# An antibody Fv against the J domain of DnaJ

The starting design is an antibody Fv that sits across a mostly helical face of its target, the J domain of the chaperone DnaJ from Chlorobium chlorochromatii. All structures and effects on binding here are computed predictions, not laboratory measurements.

Target sequence: DYYETLGVTRSSNKDDIKKAYRKLAVQYHPDKNPGNKEAEEHFKEVNEAYEVLSNDDKRRRYDQFG

Starting design: VH: QVQLQQSGPRLVRPSQTLSLTCAISGDSVSNGIVAWNWIRQSPSRGLEWLGYTRYGSEWSNDYAVSVKSRITVNPDTSRNQFTLQLNSVTPEDTALYYCARSVGVGPLSYWGQGTLVTVSS VL: QSALTQPASVSGSPGQSITISCTGTSSDPDGLGPASWYQQHPDKAPKVLLYYVSLRPSGVSSRFSGSKSGNTASLTISGLQAEDQADYHCSSLADVFQIVFGGGTKLTVL

The predicted pose of the binder on its target:
């Protein structure tokens, strides 16, 4: 669940989603977590969630099918 | 070591399509945490991000508003490369074109060598 | 006409510190979005110096530091050296996954 991945809710606005993304992206960035497979997987999940939830069309599509 | 090697023509006539290729070594074009970007640079506009392709849950693209109606960026997994197509070029599209790799939406950490493309008749 | 404003040029003498500013017009809730800085020597591709405002990739000298206040990010170069003479570009993220650049700053080391 992309909302759980970013720690936000289905009612969160774009600013809240962006703020949540920025915090997590810095925390799990590969440069701060070299060789850490779990952190890399988290980073991938965080970026995927943001790509979907930050775009109105993609978010609407995700909410319909999820 | 990740390396990006560009290729493509240096001279394109107005109204034609500019096509450039960026070959990747040391990484995969389908790497799920990486975006593959095109940037151009000219004296009048400085650095200008054009767009990317990336593989998340599916292939996706985003493009700069200034070129959105004319640009396509495509991956080629069989050759481990990605391409830029810019349609209907004018002399204003004359620039030094770069491909570049970013992790997620992070910084552009690896750049190709650059290709100077001149658009003139 | 870049979305981010940088001074066109700055200069300094060897050993001095200089600061280059980058000011956005972004409606980002934290002011200017995640800022990055690139160094570009003549005939070379840009090279990242800083990302997420102040993080430094491996291999980048600690003489390069970054900060942000409101809608302005700053790159500070301490202990200025001849090889620091280059163009410096800032970037940030727009509201979508789009990268915007500043107009660039030419640093001259006198």
């Amino acid at each position: 669940d992309y909302y759980e991945t970013l720690g936000v809710t289905r009612s969160s606005n774009k600013d809240d989603i962006k703020k949540a993304y920025r915090k997590l992206a810095v925390q799990y960035h590969p440069d701060k977590n070299p060789g850490n497979k779990e952190a890399e997987e988290h980073f991938k999940e965080v970026n995927e969630a943001y790509e979907v939830l930050s775009n109105d069309d993609k978010r609407r599509r995700y909410d319909q099918f999820g | 070591q990740v390396q990006l090697q560009q290729s493509g023509p240096r001279l394109v006539r107005p109204s034609q399509t500019l096509s450039l290729t960026c070959a990747i070594s040391g990484d995969s074009v389908s790497n799920g945490i990486v975006a593959w970007n095109w940037i151009r640079q000219s004296p009048s506009r400085g650095l200008e991000w054009l767009g990317y392709t990336r593989y998340g849950s599916e292939w996706s693209n985003d493009y700069a508003v200034s070129v959105k109606s004319r640009i396509t960026v495509n991956p080629d997994t069989s050759r481990n490369q990605f391409t830029l197509q810019l349609n209907s070029v004018t002399p204003e599209d004359t620039a030094l074109y770069y491909c570049a790799r970013s992790v997620g939406v992070g910084p552009l950490s690896y750049w190709g060598q650059g290709t100077l493309v001149t658009v003139s008749s | 006409q870049s979305a981010l404003t940088q001074p066109a040029s700055v200069s300094g003498s060897p050993g001095q510190s200089i600061t280059i500013s980058c000011t956005g017009t972004s409606s980002d809730p934290d002011g200017l979005g995640p800022a990055s800085w690139y160094q570009q020597h003549p005939d070379k591709a840009p090279k990242v110096l800083l990302y997420y405002v102040s993080l430094r990739p491996s291999g980048v000298s600690s003489r390069f530091s970054g900060s942000k206040s409101g809608n302005t990010a700053s790159l500070t170069i301490s202990g200025l050296q001849a090889e620091d003479q280059a163009d410096y570009h800032c970037s940030s993220l727009a509201d979508v996954f789009q990268i915007v650049f500043g107009g660039g700053t030419k640093l001259t080391v006198l």

Numbering runs sequentially along each chain, and binder residues are labelled heavy or light.

In CDR-H2, heavy R54 forms a salt bridge with target E51, while heavy S60 and S57 hydrogen-bond to target E51 and E48, respectively. Heavy I33 and V103 rest against target F43, and heavy V105 against target Y21.

The light chain faces a basic patch, where light D28, D30 and D95 share salt bridges to target K18 and R22. Light P29 lies on target D15, and light P34 on target R22. Light Y51 and Y52 meet the stretch from target V26 to D31, and light F97 covers target Y50.

## CDR-H2 and target E51

For the Fv in complex with the target, heavy R54K is predicted to be an affinity-neutral mutation. Arginine forms a salt bridge with target E51, whereas lysine only grazes it, and heavy S60 loses its hydrogen bond there too. A nearby positive charge may be enough, even without a close pairing. The starting design remains the working design.

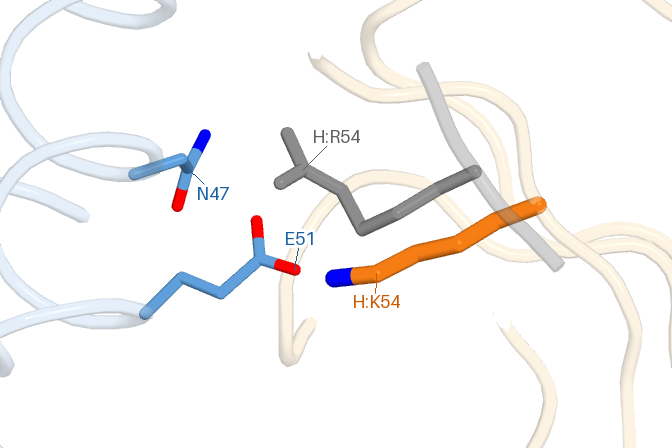
Heavy R54K near target N47 and E51, with the old side chain gray, the new one orange and target residues blue. These views use one predicted model apiece and draw its polar contacts as dashes; the text counts only contacts that most of the models share.

With mutant heavy S60Q, modelled binding is preserved. The serine's hydrogen bond to target E51 gives way to a glutamine that lies against that residue and hydrogen-bonds to target K58. This looks like an even trade, and the mutation is not kept.

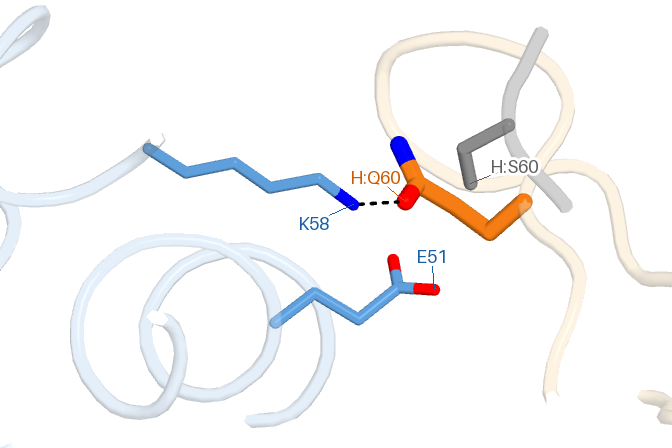
Heavy S60Q with target E51 and K58.

## The light chain, from target K18 to D31

Versus the working design, light D30S is probably an equally good binder, by prediction. The salt bridge to target R22 goes, and serine only brushes target K18. That bridge seems dispensable, perhaps because light D28 also pairs with the arginine. The aspartate stays.

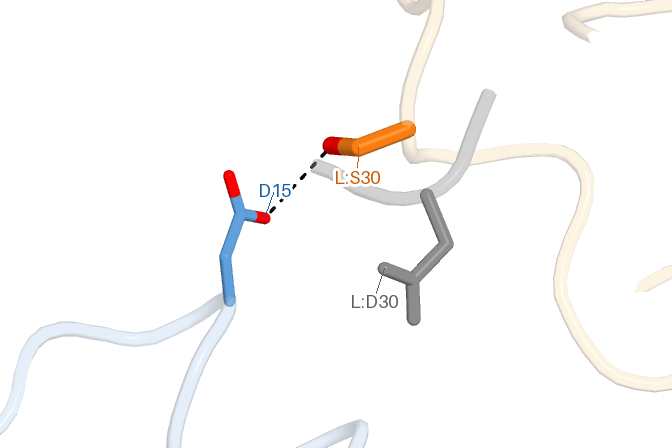
Light D30S near target D15, with the old binder laid onto the new pose.

Light L93R is assessed next, and its computed binding is on par with that of the working design. Leucine has no lasting target contact, while arginine makes a backbone hydrogen bond with target R22. Light D95 loses its salt bridge to target K18, possibly offsetting the gain. The mutation is set aside.

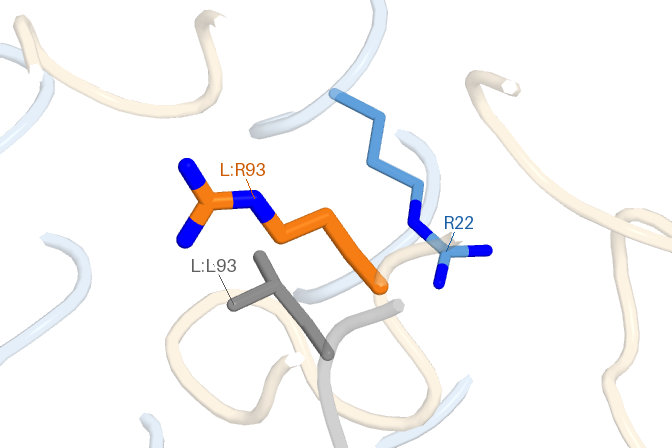
Light L93R with target R22.

The predicted affinity of light L32I, set against the working design, comes out ahead. Neither leucine nor isoleucine holds a contact with the target. Nearby, light P29 gains packing against target K18 and K19, although light D95 loses its salt bridge and light Y51 its packing on target D31. The effect may be indirect, with the β-branched side chain adjusting the shape of CDR-L1. Light L32I joins the working design.

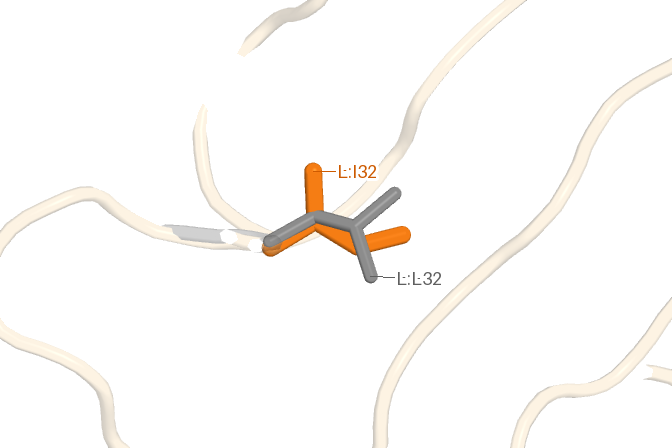
Light L32I, with no target residue close enough to be drawn.

In the modelled complex, light Y51Q is an affinity-reducing mutation. This framework tyrosine leans on target H29 and hydrogen-bonds to target D31. Glutamine keeps the hydrogen bond but loses the histidine, and light P29 comes away from the target. The aromatic ring may help seat the light chain.

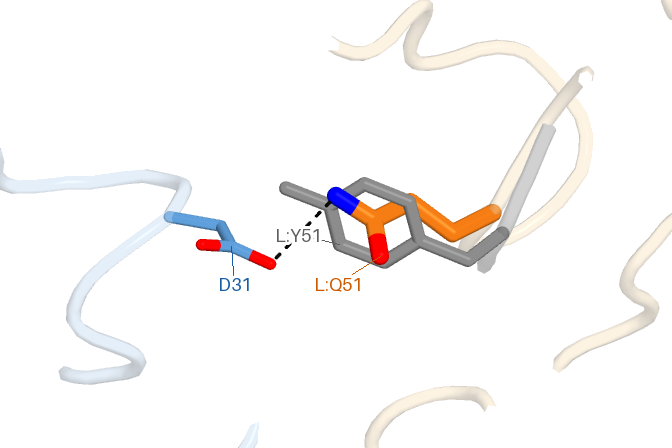
Light Y51Q with target D31, the old binder superimposed on the new pose.

## The acidic and basic helices

With mutant heavy R54Q, predicted binding is greatly diminished. The salt bridge to target E51 disappears, and glutamine finds no stable contact. Since lysine is tolerated here in the starting design, the likely requirement is positive charge facing this acidic surface.

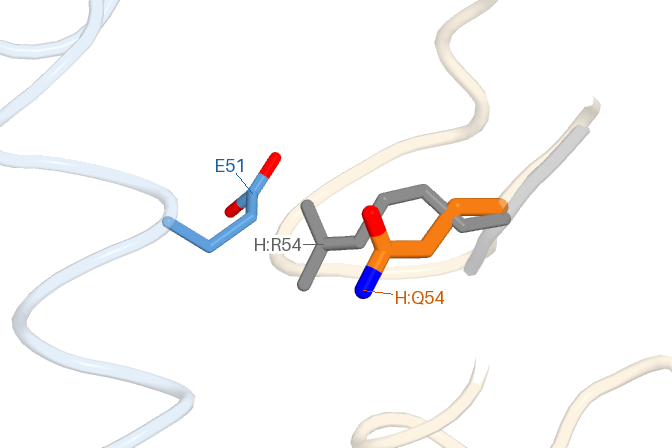
Heavy R54Q with target E51, the old binder laid onto the new pose.

Compared with the working design, light D30Y is expected to be the weaker binder. Tyrosine gives up the salt bridge to target R22, spreads over target D15, K18 and K19, and hydrogen-bonds to the backbone of target D15. Light P29 meanwhile loses its hold on those lysines. Serine drops the same bridge without penalty, so bulk is the likelier problem.

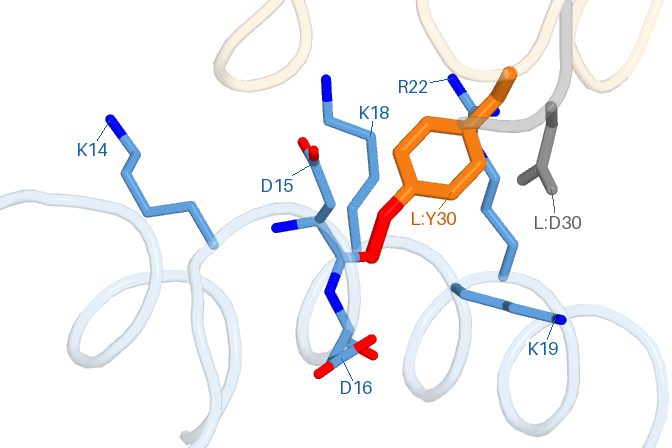
Light D30Y among target D15, K18, K19 and R22.

For heavy G32F, computed binding is weaker than that of the working design. Glycine in CDR-H1 hardly reaches target K44, whereas phenylalanine packs against it. However, heavy S60 and light F97 both lose contacts with target E51, suggesting that making room for the ring disturbs the neighbouring interface.

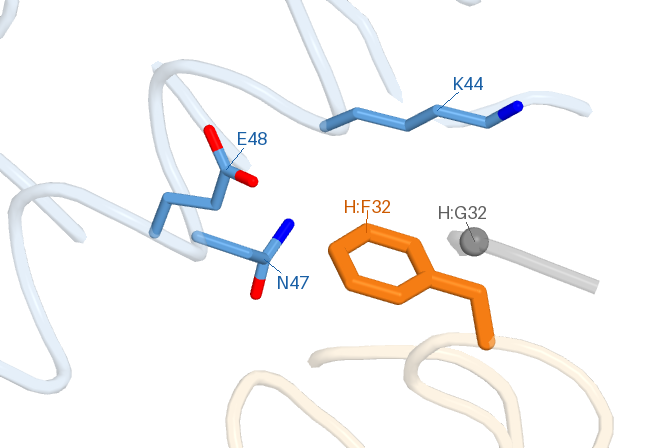
Heavy G32F with target K44, N47 and E48.

The predicted affinity of light P34K comes out far behind that of the working design. Proline rests against target R22, but the lysine variant cannot be placed reliably, so its contacts are unknown. Charge repulsion and the loss of proline's rigidity are both plausible causes.

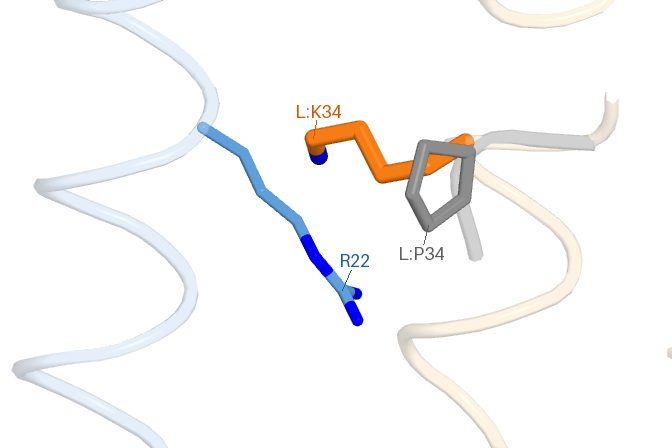
Light P34K near target R22, with the variant laid onto the earlier design's pose.

## CDR-L3 and CDR-L1

For the bound Fv, light V96Q is predicted to be an affinity-enhancing mutation. Valine simply packs against target Y50 and S54. Glutamine stays against target S54 and hydrogen-bonds to it, adding backbone-mediated hydrogen bonds with target Y50 and E51. An amide appears to suit this polar end of the helix. Target K18 also switches its salt bridge from light D28 to light D95. Light V96Q is carried forward alongside light L32I.

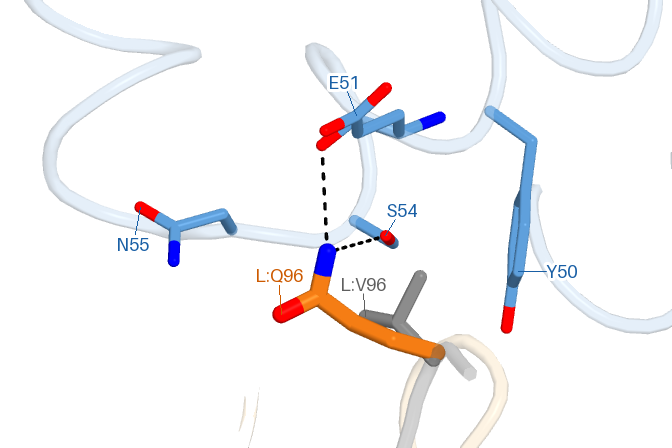
Light V96Q with target Y50, E51, S54 and N55.

With mutant light P29G, modelled binding is diminished. Proline nestles against target D15, K18 and K19, and glycine keeps none of these contacts. Removing the ring probably costs both packing surface and loop stiffness.

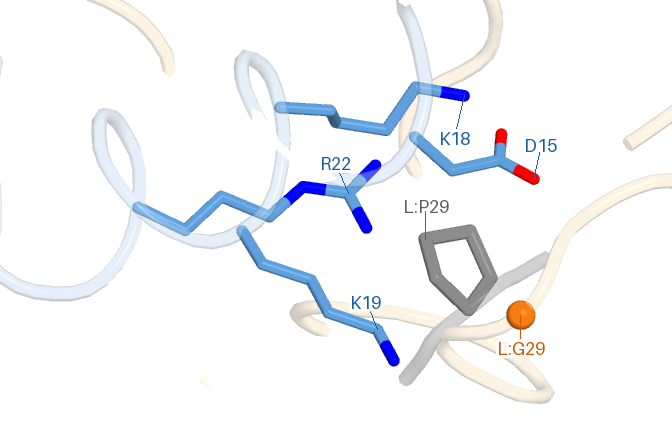
Light P29G with target D15, K18, K19 and R22.

Versus the working design, light D95S is predicted to be the weaker binder. The salt bridge to target K18 is lost, and serine makes no lasting contact, although light D28 picks up the lysine. Other designs lose this bridge without penalty while keeping the aspartate, so the negative charge may matter more than the exact pairing.

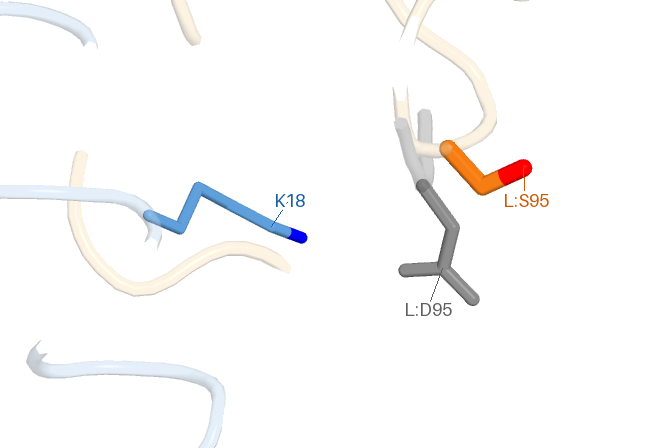
Light D95S with target K18.

The next design carries light G33I, and its computed binding is weaker than that of the working design. Isoleucine presses on target R22, which glycine only skims, but light P29 loses its packing on target D15, K18 and K19. Despite gains elsewhere, a branched side chain here may push CDR-L1 out of its preferred shape.

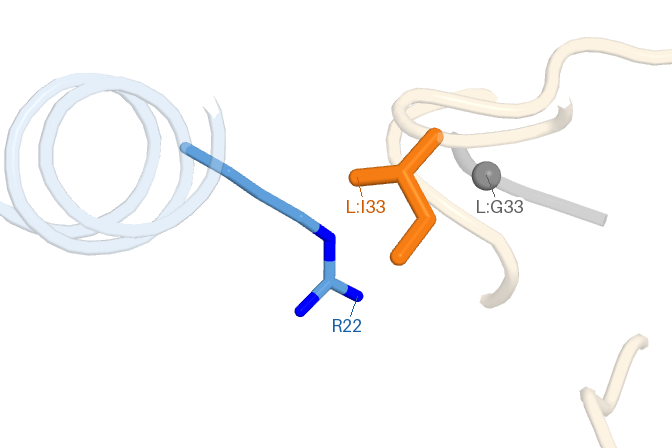
Light G33I with target R22.

## The heavy-chain loops and the surroundings of target R22

Set against the working design, heavy G56R comes out far behind in predicted affinity. Glycine lies at the edge of contact with target E51, and arginine only grazes target K44 and E48, forming no salt bridge. Light D95 also loses its bridge. These contacts do not explain so large a drop, though the CDR-H2 turn may need glycine's backbone freedom.

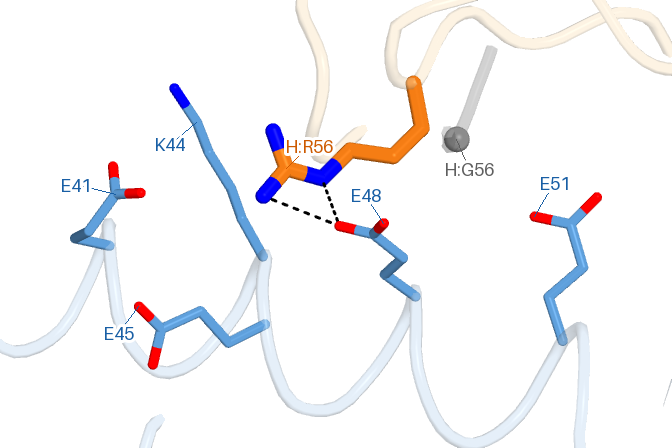
Heavy G56R near target K44, E48 and E51.

In the modelled complex, heavy V103R is an affinity-neutral mutation. Arginine preserves valine's packing on target H29, P30 and F43, and adds a backbone hydrogen bond with target H29 and a salt bridge to target D31. Light Y51 loses its hydrogen bond to that same aspartate, so one partner may simply replace another. The valine stays.

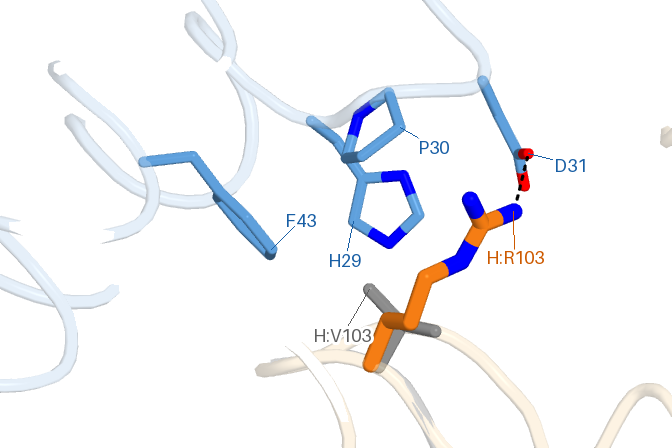
Heavy V103R with target H29, P30, D31 and F43.

Relative to the working design, light D30L is expected to be the weaker binder. Leucine loses the salt bridge to target R22 and finds no steady replacement. Light D28 also releases that arginine, light K68 brings a like charge close to it, and light P29 loses some packing. Together with serine and tyrosine, this suggests that the position prefers a small polar residue.

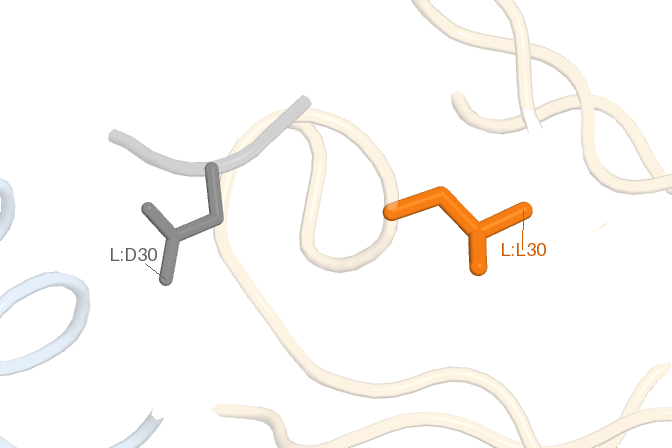
Light D30L, with the old binder laid onto the new pose and no target residue near enough to be drawn.

For heavy V105Q, predicted binding is stronger than that of the working design. Glutamine retains valine's packing on target Y21 and adds a hydrogen bond to target R22. Light D28 also regains its salt bridge with target K18, and light Y52 settles against target H29. The longer side chain seems to reach a polar partner without giving up the existing contact. The mutation is kept.

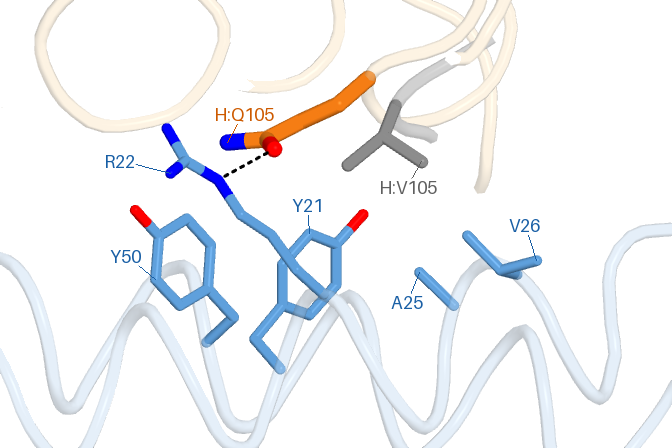
Heavy V105Q with target Y21, R22, A25, V26 and Y50.

## The whole interface

The best design overall combines light L32I, light V96Q and heavy V105Q. It is predicted to bind far better than the starting design, with moderate confidence in the modelled interface.

Final design: VH: QVQLQQSGPRLVRPSQTLSLTCAISGDSVSNGIVAWNWIRQSPSRGLEWLGYTRYGSEWSNDYAVSVKSRITVNPDTSRNQFTLQLNSVTPEDTALYYCARSVGQGPLSYWGQGTLVTVSS VL: QSALTQPASVSGSPGQSITISCTGTSSDPDGIGPASWYQQHPDKAPKVLLYYVSLRPSGVSSRFSGSKSGNTASLTISGLQAEDQADYHCSSLADQFQIVFGGGTKLTVL

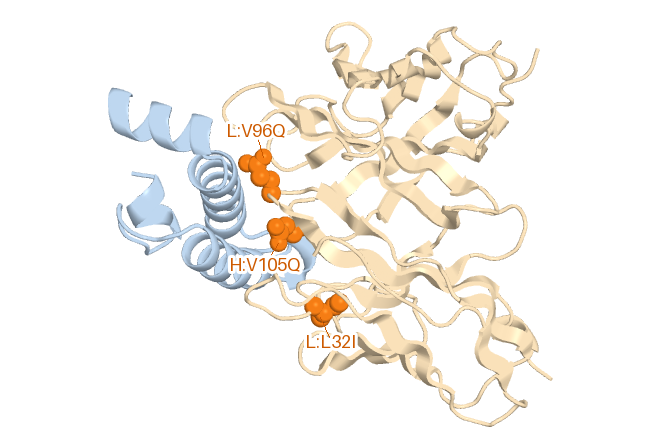
The final complex, with the target pale blue, the binder pale orange and the side chains that differ from the start as orange spheres.

The predictions favor a binder that matches both charged regions of this target: a positive side chain at heavy 54 facing target E51, and acidic ones at light 28 and 95 near target K18 and R22. Around these, they favor prolines at light 29 and 34, isoleucine at light 32 and tyrosine at light 51. Heavy I33, heavy V103 and light F97 supply packing on target F43 and Y50. Glutamine is preferred to valine at light 96 and heavy 105, where it adds hydrogen bonds while staying against the target.

The predictions argue against bulky replacements for the glycines at heavy 32, heavy 56 and light 33, large hydrophobic residues at light 30, and lysine at light 34. They also discourage removing the charge at heavy 54 or light 95, or gaining a local contact at the expense of the packing of light P29.